The target is a DUF6465 family protein from Bacillota, possibly a single domain of it, and the binder is a nanobody (VHH). The site spans one face of a target helix and the strands and loops beside it.

Target sequence: MLKTKYVVQYQGNEVDMEALVKQAKIYWKQGGHKLSELKTLDIYVKPEESAAYYSINDEEQKGRISY

Starting nanobody sequence: EVQLVESGGGLVQPGGSLRLSCAASGFTLGDYYMSWVRQAPGKGLEWIGRIYKSGFVFYNPSLESLVTISRDNSKNTLYLQMNSLRAEDTATYYCARDQLYDNEDLLGFKMDVWGQGTTVTVSS

Folding the sequences together gives this model.
């Protein structure tokens, strides 16, 4: 099976994309949902803000991840 | 013996800054996830942020503009920089070692080692 890694580099720093995915899933669970209910996860990284925005299940839950 | 010891707390004026330290012994700090947590008098615990093994940091969104977490692996020490402090930031501040649970049924962190805390008072 193909293994992939996505990397964002900004001003000499590296954004940990796997950590962002994990954090979004944690927020999904904290919103009272089960992991089995997660169908889609969109992540929008804004390195100039030190943040990412996520949308789960077509904006069923969305938010901002501060990093 | 595994131990975390916080220091750097004290009295600070509103608008001031303070850097807290968390010295780790008995384990290599850079091999673990670590968190800062605070407890204001009469309140529950409030998570401040977490540093990953990779060095990547996540913050509680309500505190993101006030705090910065860093570490110095050569000193086995975790830091919390706090700026623009307000009276509501008065609390006991703890560092904690996190364990990640990531399997089919569980995803989350559980703090398995805690420090004794250091008290920050923000007052005129």
């Amino acid at each position: 099976m193909l293994k992939t890694k996505y990397v964002v580099q900004y001003q000499g720093n590296e954004v940990d994309m796997e950590a962002l995915v994990k954090q979004a899933k944690i927020y999904w669970k904290q919103g009272g949902h089960k992991l089995s209910e997660l169908k889609t996860l969109d992540i929008y990284v804004k390195p100039e803000e030190s943040a990412a925005y996520y949308s789960i299940n077509d904006e069923e839950q969305k938010g901002r991840i501060s990093y | 013996e595994v131990q975390l010891v916080e220091s750097g707390g004290g009295l600070v004026q509103p608008g001031g800054s303070l850097r807290l330290s968390c010295a780790a012994s008995g384990f290599t700090l850079g091999d673990y996830y670590m968190s800062w947590v605070r407890q204001a008098p009469g309140k529950g615990l409030e998570w401040i942020g977490r540093i990953y093994k990779s060095g990547f940091v996540f913050y509680n969104p309500s505190l993101e503009s006030l705090v910065t977490i860093s570490r110095d692996n050569s000193k086995n020490t975790l830091y919390l920089q706090m700026n623009s402090l307000r009276a509501e930031d008065t609390a006991t501040y703890y560092c904690a070692r996190d364990q990640l649970y990531d399997n089919e049924d569980l995803l989350g962190f559980k703090m398995d080692v805690w420090g004794q805390g250091t008290t920050v008072t923000v007052s005129s």

Residues are numbered sequentially along each chain, not by an antibody scheme. All structures and outcomes are computed from models of the interface, and none is measured.

In the starting design, CDR2 residues Tyr52, Phe56 and Phe58 cover a largely nonpolar target patch around Val15, Ala19, Leu20, Ile65 and Tyr67. Binder Tyr59 and framework Glu64 engage the target strand at Arg64 and Ser66, while CDR3 lies along the helix at target Lys22, Lys25 and Ile26. Each variant is compared with the template, the best design up to that point.

## Variant 1: Phe58Tyr

Phe58Tyr in CDR2 is expected to reduce affinity sharply. Phe58 rests against target Ala19, Leu20, Gln23, Ile65 and Tyr67, whereas the variant cannot be placed reliably on the target. The added hydroxyl may be hard to accommodate in this mostly nonpolar pocket.

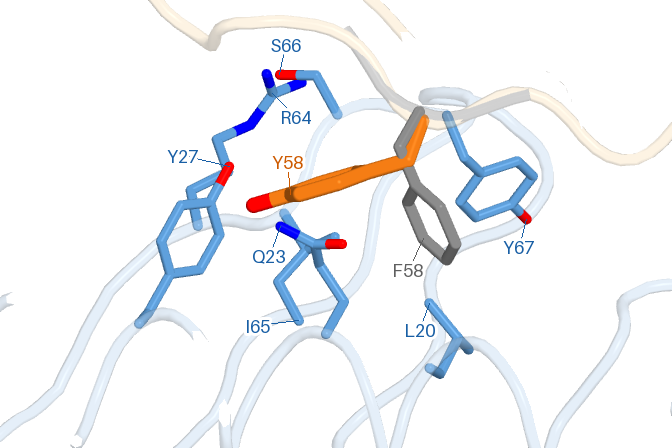
Phe58Tyr overlaid on the template's pose, with the old side chain gray, the new one orange, and target residues including Leu20, Gln23 and Ile65 blue. Only one of the repeated predictions is pictured each time, with dashes for its possible hydrogen bonds; some don't hold up in repeat predictions, and the text doesn't count them.

## Variant 2: Tyr52Pro + Leu106His

With Tyr52Pro + Leu106His, predicted affinity is much lower. Tyr52 contacts target Ala19, and Leu106 in CDR3 has no consistent partner. No dependable complex emerges for the variant. Proline could distort CDR2 as well as removing its ring from Ala19, but the two effects cannot be separated.

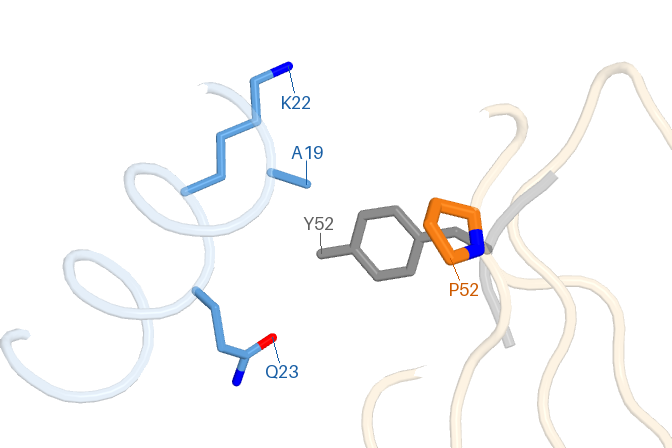
Tyr52Pro with target Ala19, Lys22 and Gln23.

## Variant 3: Ser54Arg

Ser54Arg comes out far behind in the prediction. The small CDR2 serine hydrogen-bonds to target Asp16. Although arginine complements that charge, the variant's binding mode is uncertain, which suggests that a long basic side chain fits poorly here.

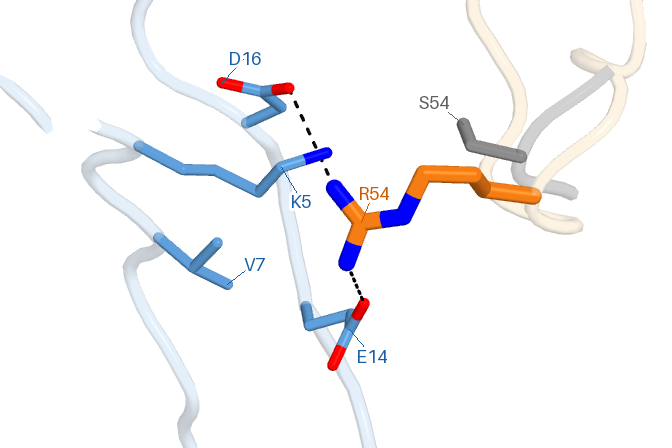
Ser54Arg with target Lys5, Val7, Glu14 and Asp16.

## Variant 4: Asp102Trp

Predicted affinity falls steeply with Asp102Trp in CDR3. Asp102 forms a salt bridge with target Lys22, which a bulky, neutral indole cannot replace. The variant has no reliable placement, plausibly because this lysine-rich helix favors an acidic partner.

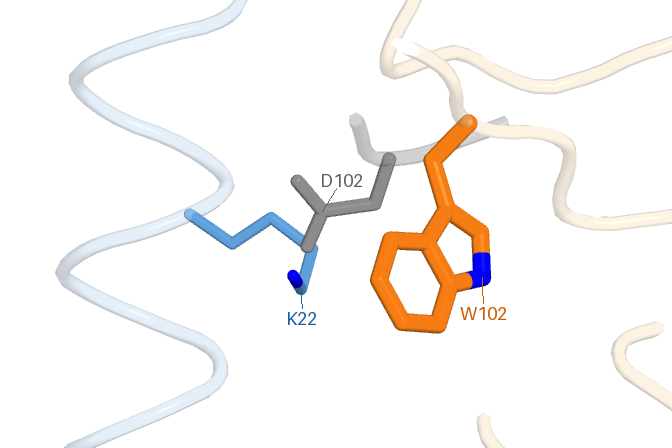
Asp102Trp overlaid on the template's pose, with target Lys22.

## Variant 5: Asp102Tyr + Leu107Gln

Asp102Tyr + Leu107Gln is expected to reduce affinity greatly. The pair removes the charge facing target Lys22 and puts a polar amide where Leu107 meets target Lys22, Lys25, Ile26 and Leu35. Either change could explain the lack of a trustworthy complex. The starting design remains the template.

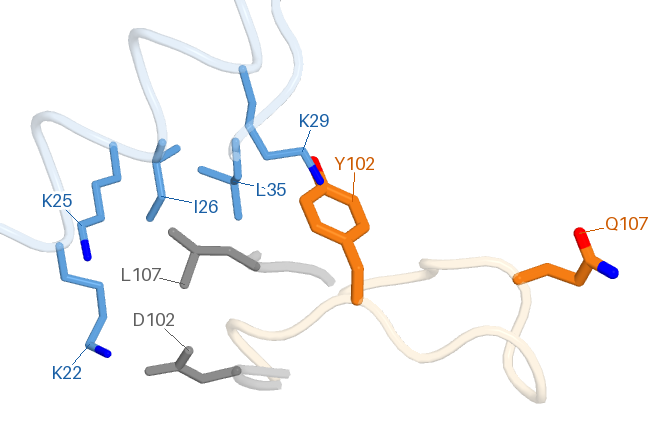
Asp102Tyr + Leu107Gln overlaid on the template's pose, with target Lys22, Lys25, Ile26 and Leu35.

## Variant 6: Leu106Thr

Leu106Thr in CDR3 is expected to enhance affinity and enters the template. Leucine makes no lasting contact, while threonine grazes target Lys29 and Leu35. A smaller, polar residue may suit this edge of the interface, though such faint contacts explain little.

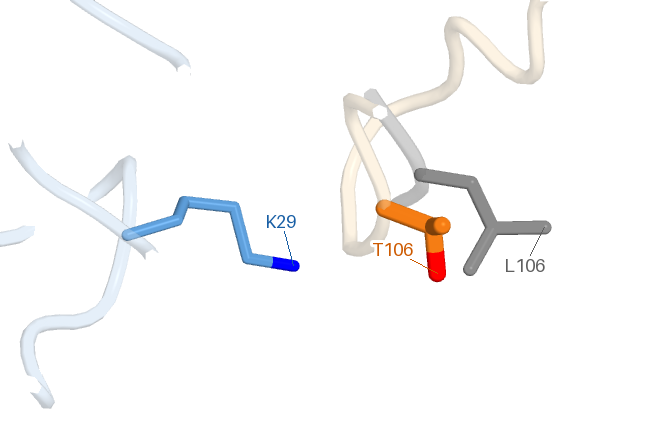
Leu106Thr with target Lys29.

## Variant 7: Glu104Phe

Glu104Phe leaves the design far behind in the prediction. Glu104 in CDR3 only brushes target Leu35, yet the variant cannot be positioned with confidence. The contacts do not account for this; the glutamate may support the loop's shape or complement the helix's positive charge.

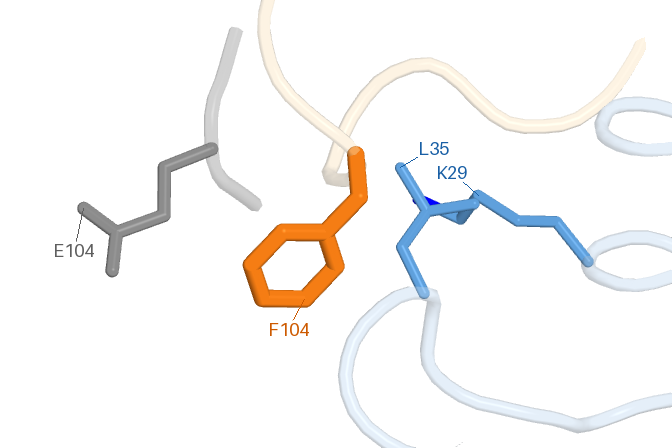
Glu104Phe overlaid on the template's pose, with target Lys29 and Leu35.

## Variant 8: Phe56Met + Phe58Ile

Predicted affinity is essentially unchanged by Phe56Met + Phe58Ile, and the pair is not kept. Met56 retains target Val15, Asp16 and Tyr67 and adds Leu20. Ile58 keeps target Ala19, Gln23 and Ile65 but loses Leu20 and Tyr67. Binder Arg50 and Tyr52 gain hydrogen bonds to target Gln23, and binder Ser54 settles against Asp16. Gains and losses appear to cancel.

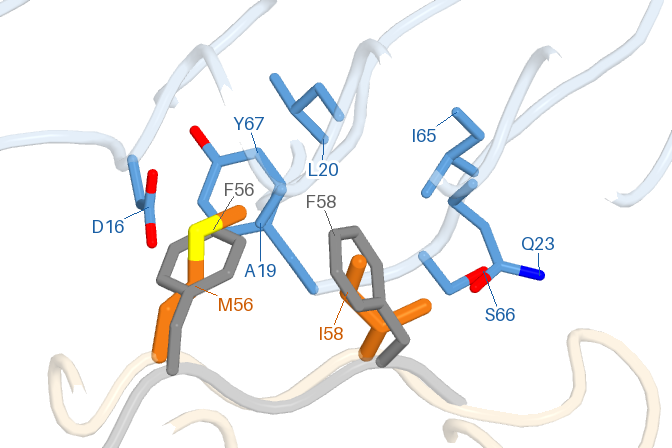
Phe56Met + Phe58Ile with target Asp16, Ala19, Leu20, Gln23, Ile65 and Tyr67.

## Variant 9: Tyr52Phe + Phe58Ile

Tyr52Phe + Phe58Ile comes out ahead in the prediction, and both mutations join the template. Phe52 preserves the contact with target Ala19. Ile58 again holds target Ala19, Gln23 and Ile65 while giving up Leu20 and Tyr67, and binder Phe56 now extends onto Ala19 and Leu20. The smaller isoleucine may let this neighboring ring seat better, although neither mutation is tested alone.

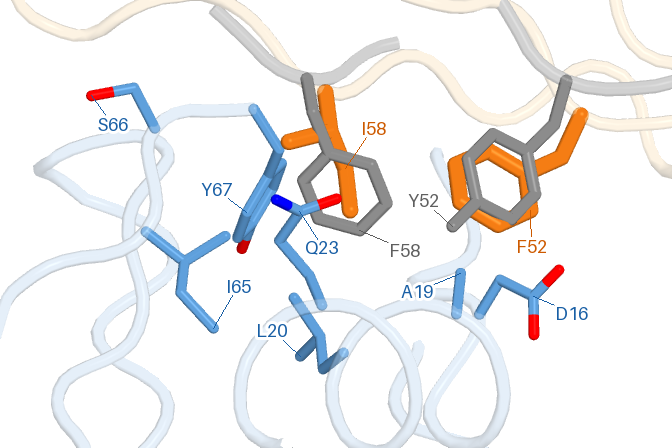
Tyr52Phe + Phe58Ile with target Ala19, Leu20, Gln23 and Ile65.

## Variant 10: Leu107Phe

Predicted affinity is higher with Leu107Phe, which is carried forward. In the current template, Leu107 contacts target Lys25 and Ile26; phenylalanine also reaches Lys22 and Leu35. Elsewhere, binder Phe52 gains target Lys22, and binder Ile58 gains Leu20. Fuller coverage of the helix's nonpolar surface, including the hydrocarbon stems of its lysines, probably contributes.

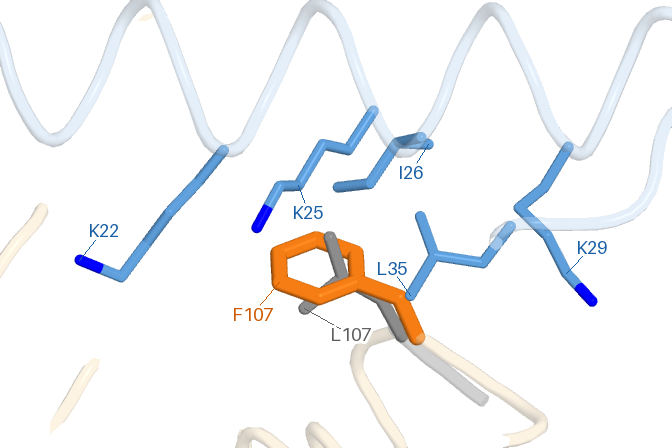
Leu107Phe with target Lys22, Lys25, Ile26, Lys29 and Leu35.

## Variant 11: Phe52Trp + Phe56Met

Phe52Trp + Phe56Met comes out level in the prediction, so the template stands. Trp52 meets target Ala19 and Lys22 as phenylalanine does, while Met56 loses Ala19 and keeps its other partners. Binder Ile58 also loses target Leu20. Possibly in compensation, binder Ser54 rests against target Asp16 and Phe107 gains a backbone hydrogen bond to target Lys29.

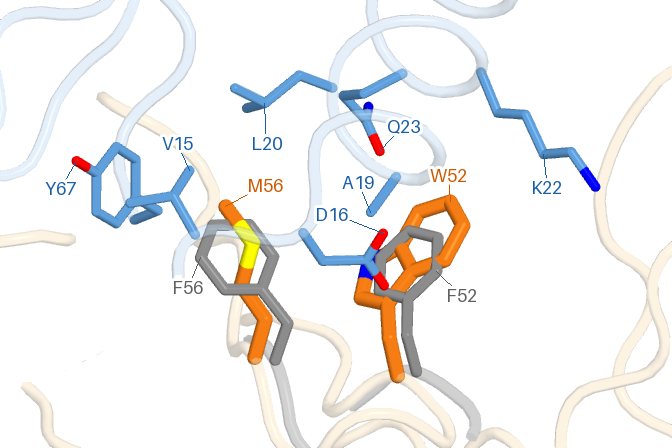
Phe52Trp + Phe56Met with target Val15, Ala19, Leu20, Lys22 and Tyr67.

## Variant 12: Ser54Arg

On the present template, Ser54Arg is again expected to reduce affinity severely. Arginine replaces serine's hydrogen bond with a salt bridge to target Asp16, but it also presses against target Lys5. Repulsion between these positive groups, together with the added bulk, may outweigh the new pairing.

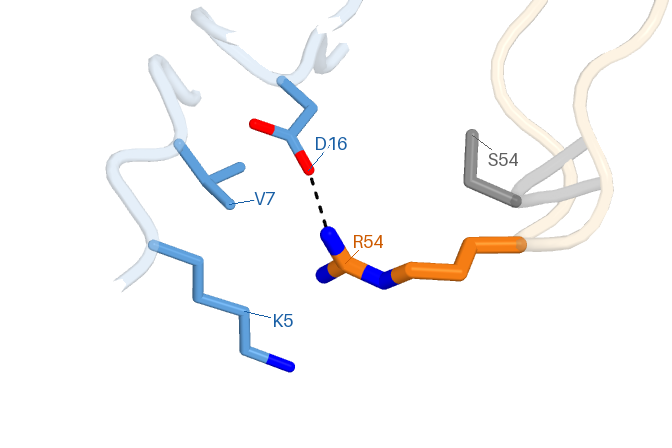
Ser54Arg with target Lys5, Val7 and Asp16.

## Variant 13: Ser54Lys

Ser54Lys gives much lower predicted affinity. Lysine also forms a salt bridge with target Asp16, without a close approach to Lys5, so that repulsion cannot be the whole explanation. Binder Phe56 trades target Ala19 and Leu20 for Glu14, and binder Phe52 loses Lys22. Long basic residues seem to fit poorly where serine makes its short hydrogen bond.

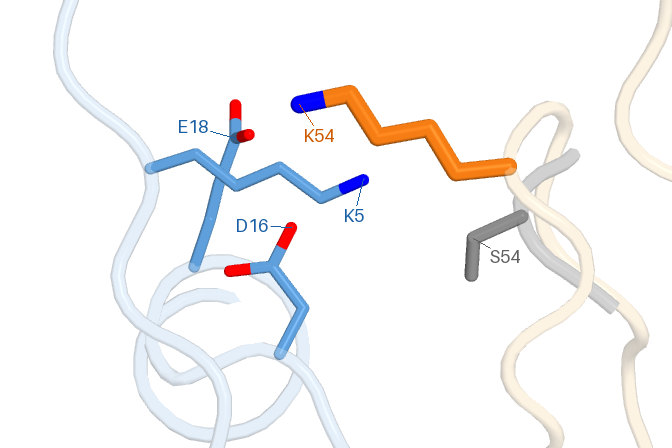
Ser54Lys with target Lys5, Asp16 and Glu18.

## Variant 14: Asp105Glu + Thr106Val

Asp105Glu + Thr106Val makes no appreciable difference to predicted affinity and is not adopted. Both CDR3 positions lose a glancing contact with target Lys29, and Val106 still skims Leu35. These peripheral sites appear to tolerate a pair of changes that preserves charge at 105 and size at 106.

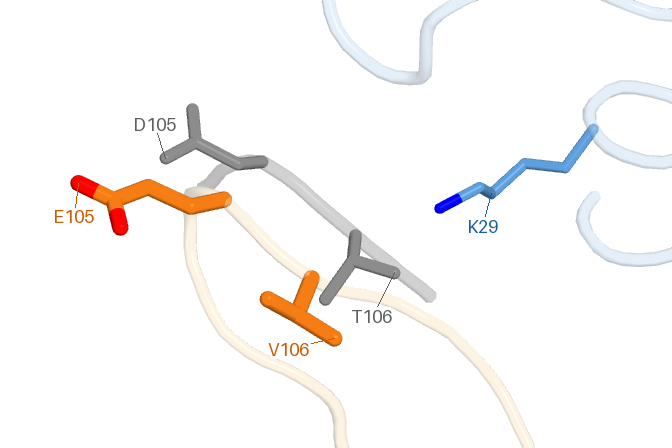
Asp105Glu + Thr106Val with target Lys29.

## Variant 15: Asp102Val

Asp102Val falls far behind the template in the prediction. Here Asp102 makes only marginal contact with target Lys25, yet valine leaves the complex poorly defined. Direct contacts do not explain the loss. Since valine is much smaller than tryptophan or tyrosine, the missing negative charge is a likelier common cause than bulk.

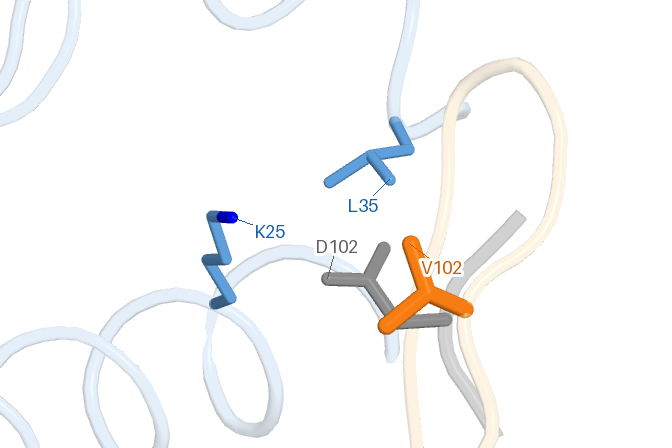
Asp102Val overlaid on the template's pose, with target Lys25 and Leu35.

## Variant 16: Tyr33Trp

Tyr33Trp in CDR1 is expected to leave affinity about the same and is not retained. Tryptophan turns a slight contact with target Lys22 into a full one. Binder Asp102 gains salt bridges to target Lys22 and Lys25, and Phe107 a backbone hydrogen bond to Lys29. However, binder Phe52 and Phe107 both lose Lys22, suggesting that this lysine mostly exchanges partners.

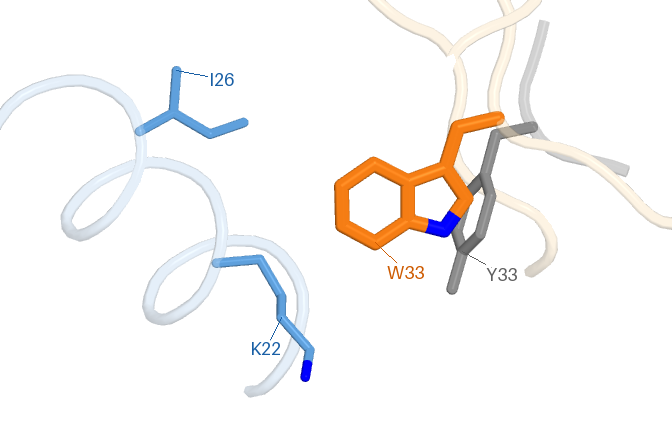
Tyr33Trp with target Lys22 and Ile26.

## Variant 17: Phe52Trp + Phe107Ile

Phe52Trp + Phe107Ile is expected to enhance affinity and becomes the template. Both positions keep their target partners: Ala19 and Lys22 for Trp52, and Lys22, Lys25, Ile26 and Leu35 for Ile107. Binder Asp102 regains its salt bridge with Lys22, while binder Ile58 loses Leu20. Redistributing bulk around Lys22 may favor the salt bridge, but neither mutation can be credited alone.

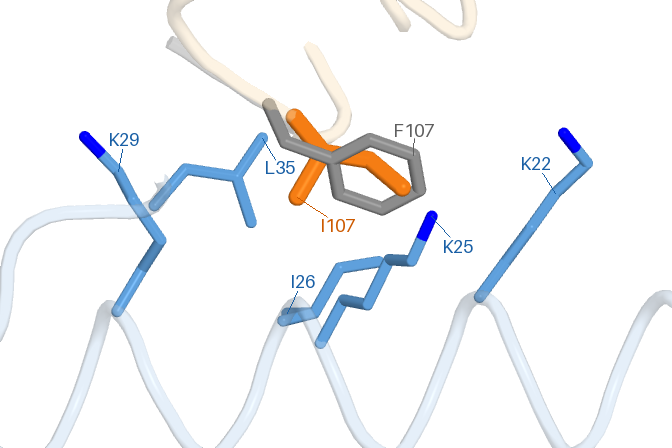
Phe107Ile with target Lys22, Lys25, Ile26, Lys29 and Leu35.

## Variant 18: Leu100Trp + Phe109Lys

Predicted affinity is far lower with Leu100Trp + Phe109Lys. In the template's CDR3, Leu100 lies against target Lys22 and Phe109 against Ile26; the variant yields no credible arrangement. Tryptophan may crowd Lys22, and lysine brings positive charge to a nonpolar contact on an already basic helix. Either or both could be responsible.

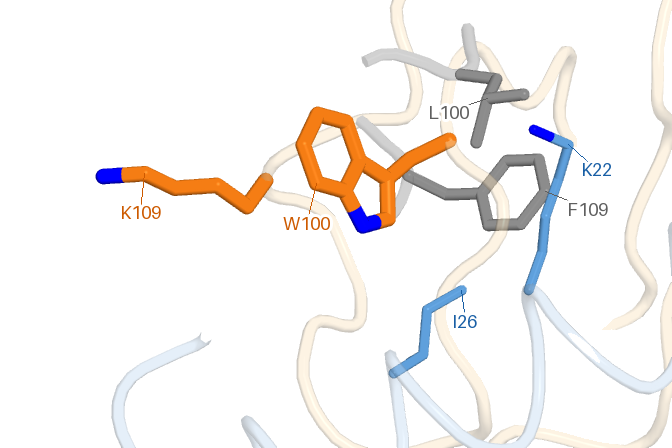
Leu100Trp + Phe109Lys overlaid on the template's pose, with target Lys22 and Ile26.

## Final design

The best design overall is variant 17, which differs from the start by Tyr52Trp + Phe58Ile + Leu106Thr + Leu107Ile. Its predicted affinity is much higher than the starting design's, and its interface is modelled with confidence.

Final nanobody sequence: EVQLVESGGGLVQPGGSLRLSCAASGFTLGDYYMSWVRQAPGKGLEWIGRIWKSGFVIYNPSLESLVTISRDNSKNTLYLQMNSLRAEDTATYYCARDQLYDNEDTIGFKMDVWGQGTTVTVSS

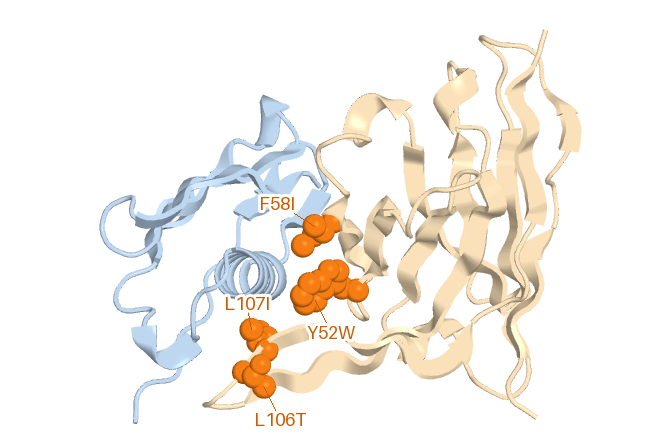
The final complex, with the target pale blue, the binder pale orange, and side chains that differ from the start as orange spheres.

## What the target favors

In CDR2, the predictions favor hydrophobic side chains over the target patch of Val15, Ala19, Leu20, Ile65 and Tyr67: an aromatic ring at binder position 52, phenylalanine at 56 and isoleucine at 58, a set supported only by combined mutations. Small, polar Ser54 suits target Asp16. Binder Tyr59 makes a backbone hydrogen bond with target Ser66, and binder Glu64 pairs with target Arg64 and Ser66, though neither position is varied.

In CDR3, they favor nonpolar residues at 100, 107 and 109 against target Ile26, Leu35 and the lysine stems, with acidic Asp102 facing target Lys22. At the rim, Glu104 is best kept, and position 106 prefers a small branched residue such as threonine, which hydrogen-bonds to target Lys29 in the final model.

The predictions disfavor tyrosine at binder position 58, long basic residues at 54, uncharged replacements at 102 and phenylalanine at 104. They also disfavor the combinations containing proline at 52, glutamine at 107, or tryptophan at 100 with lysine at 109. Overall, they favor close nonpolar packing bordered by acidic groups that face the target's positive charges.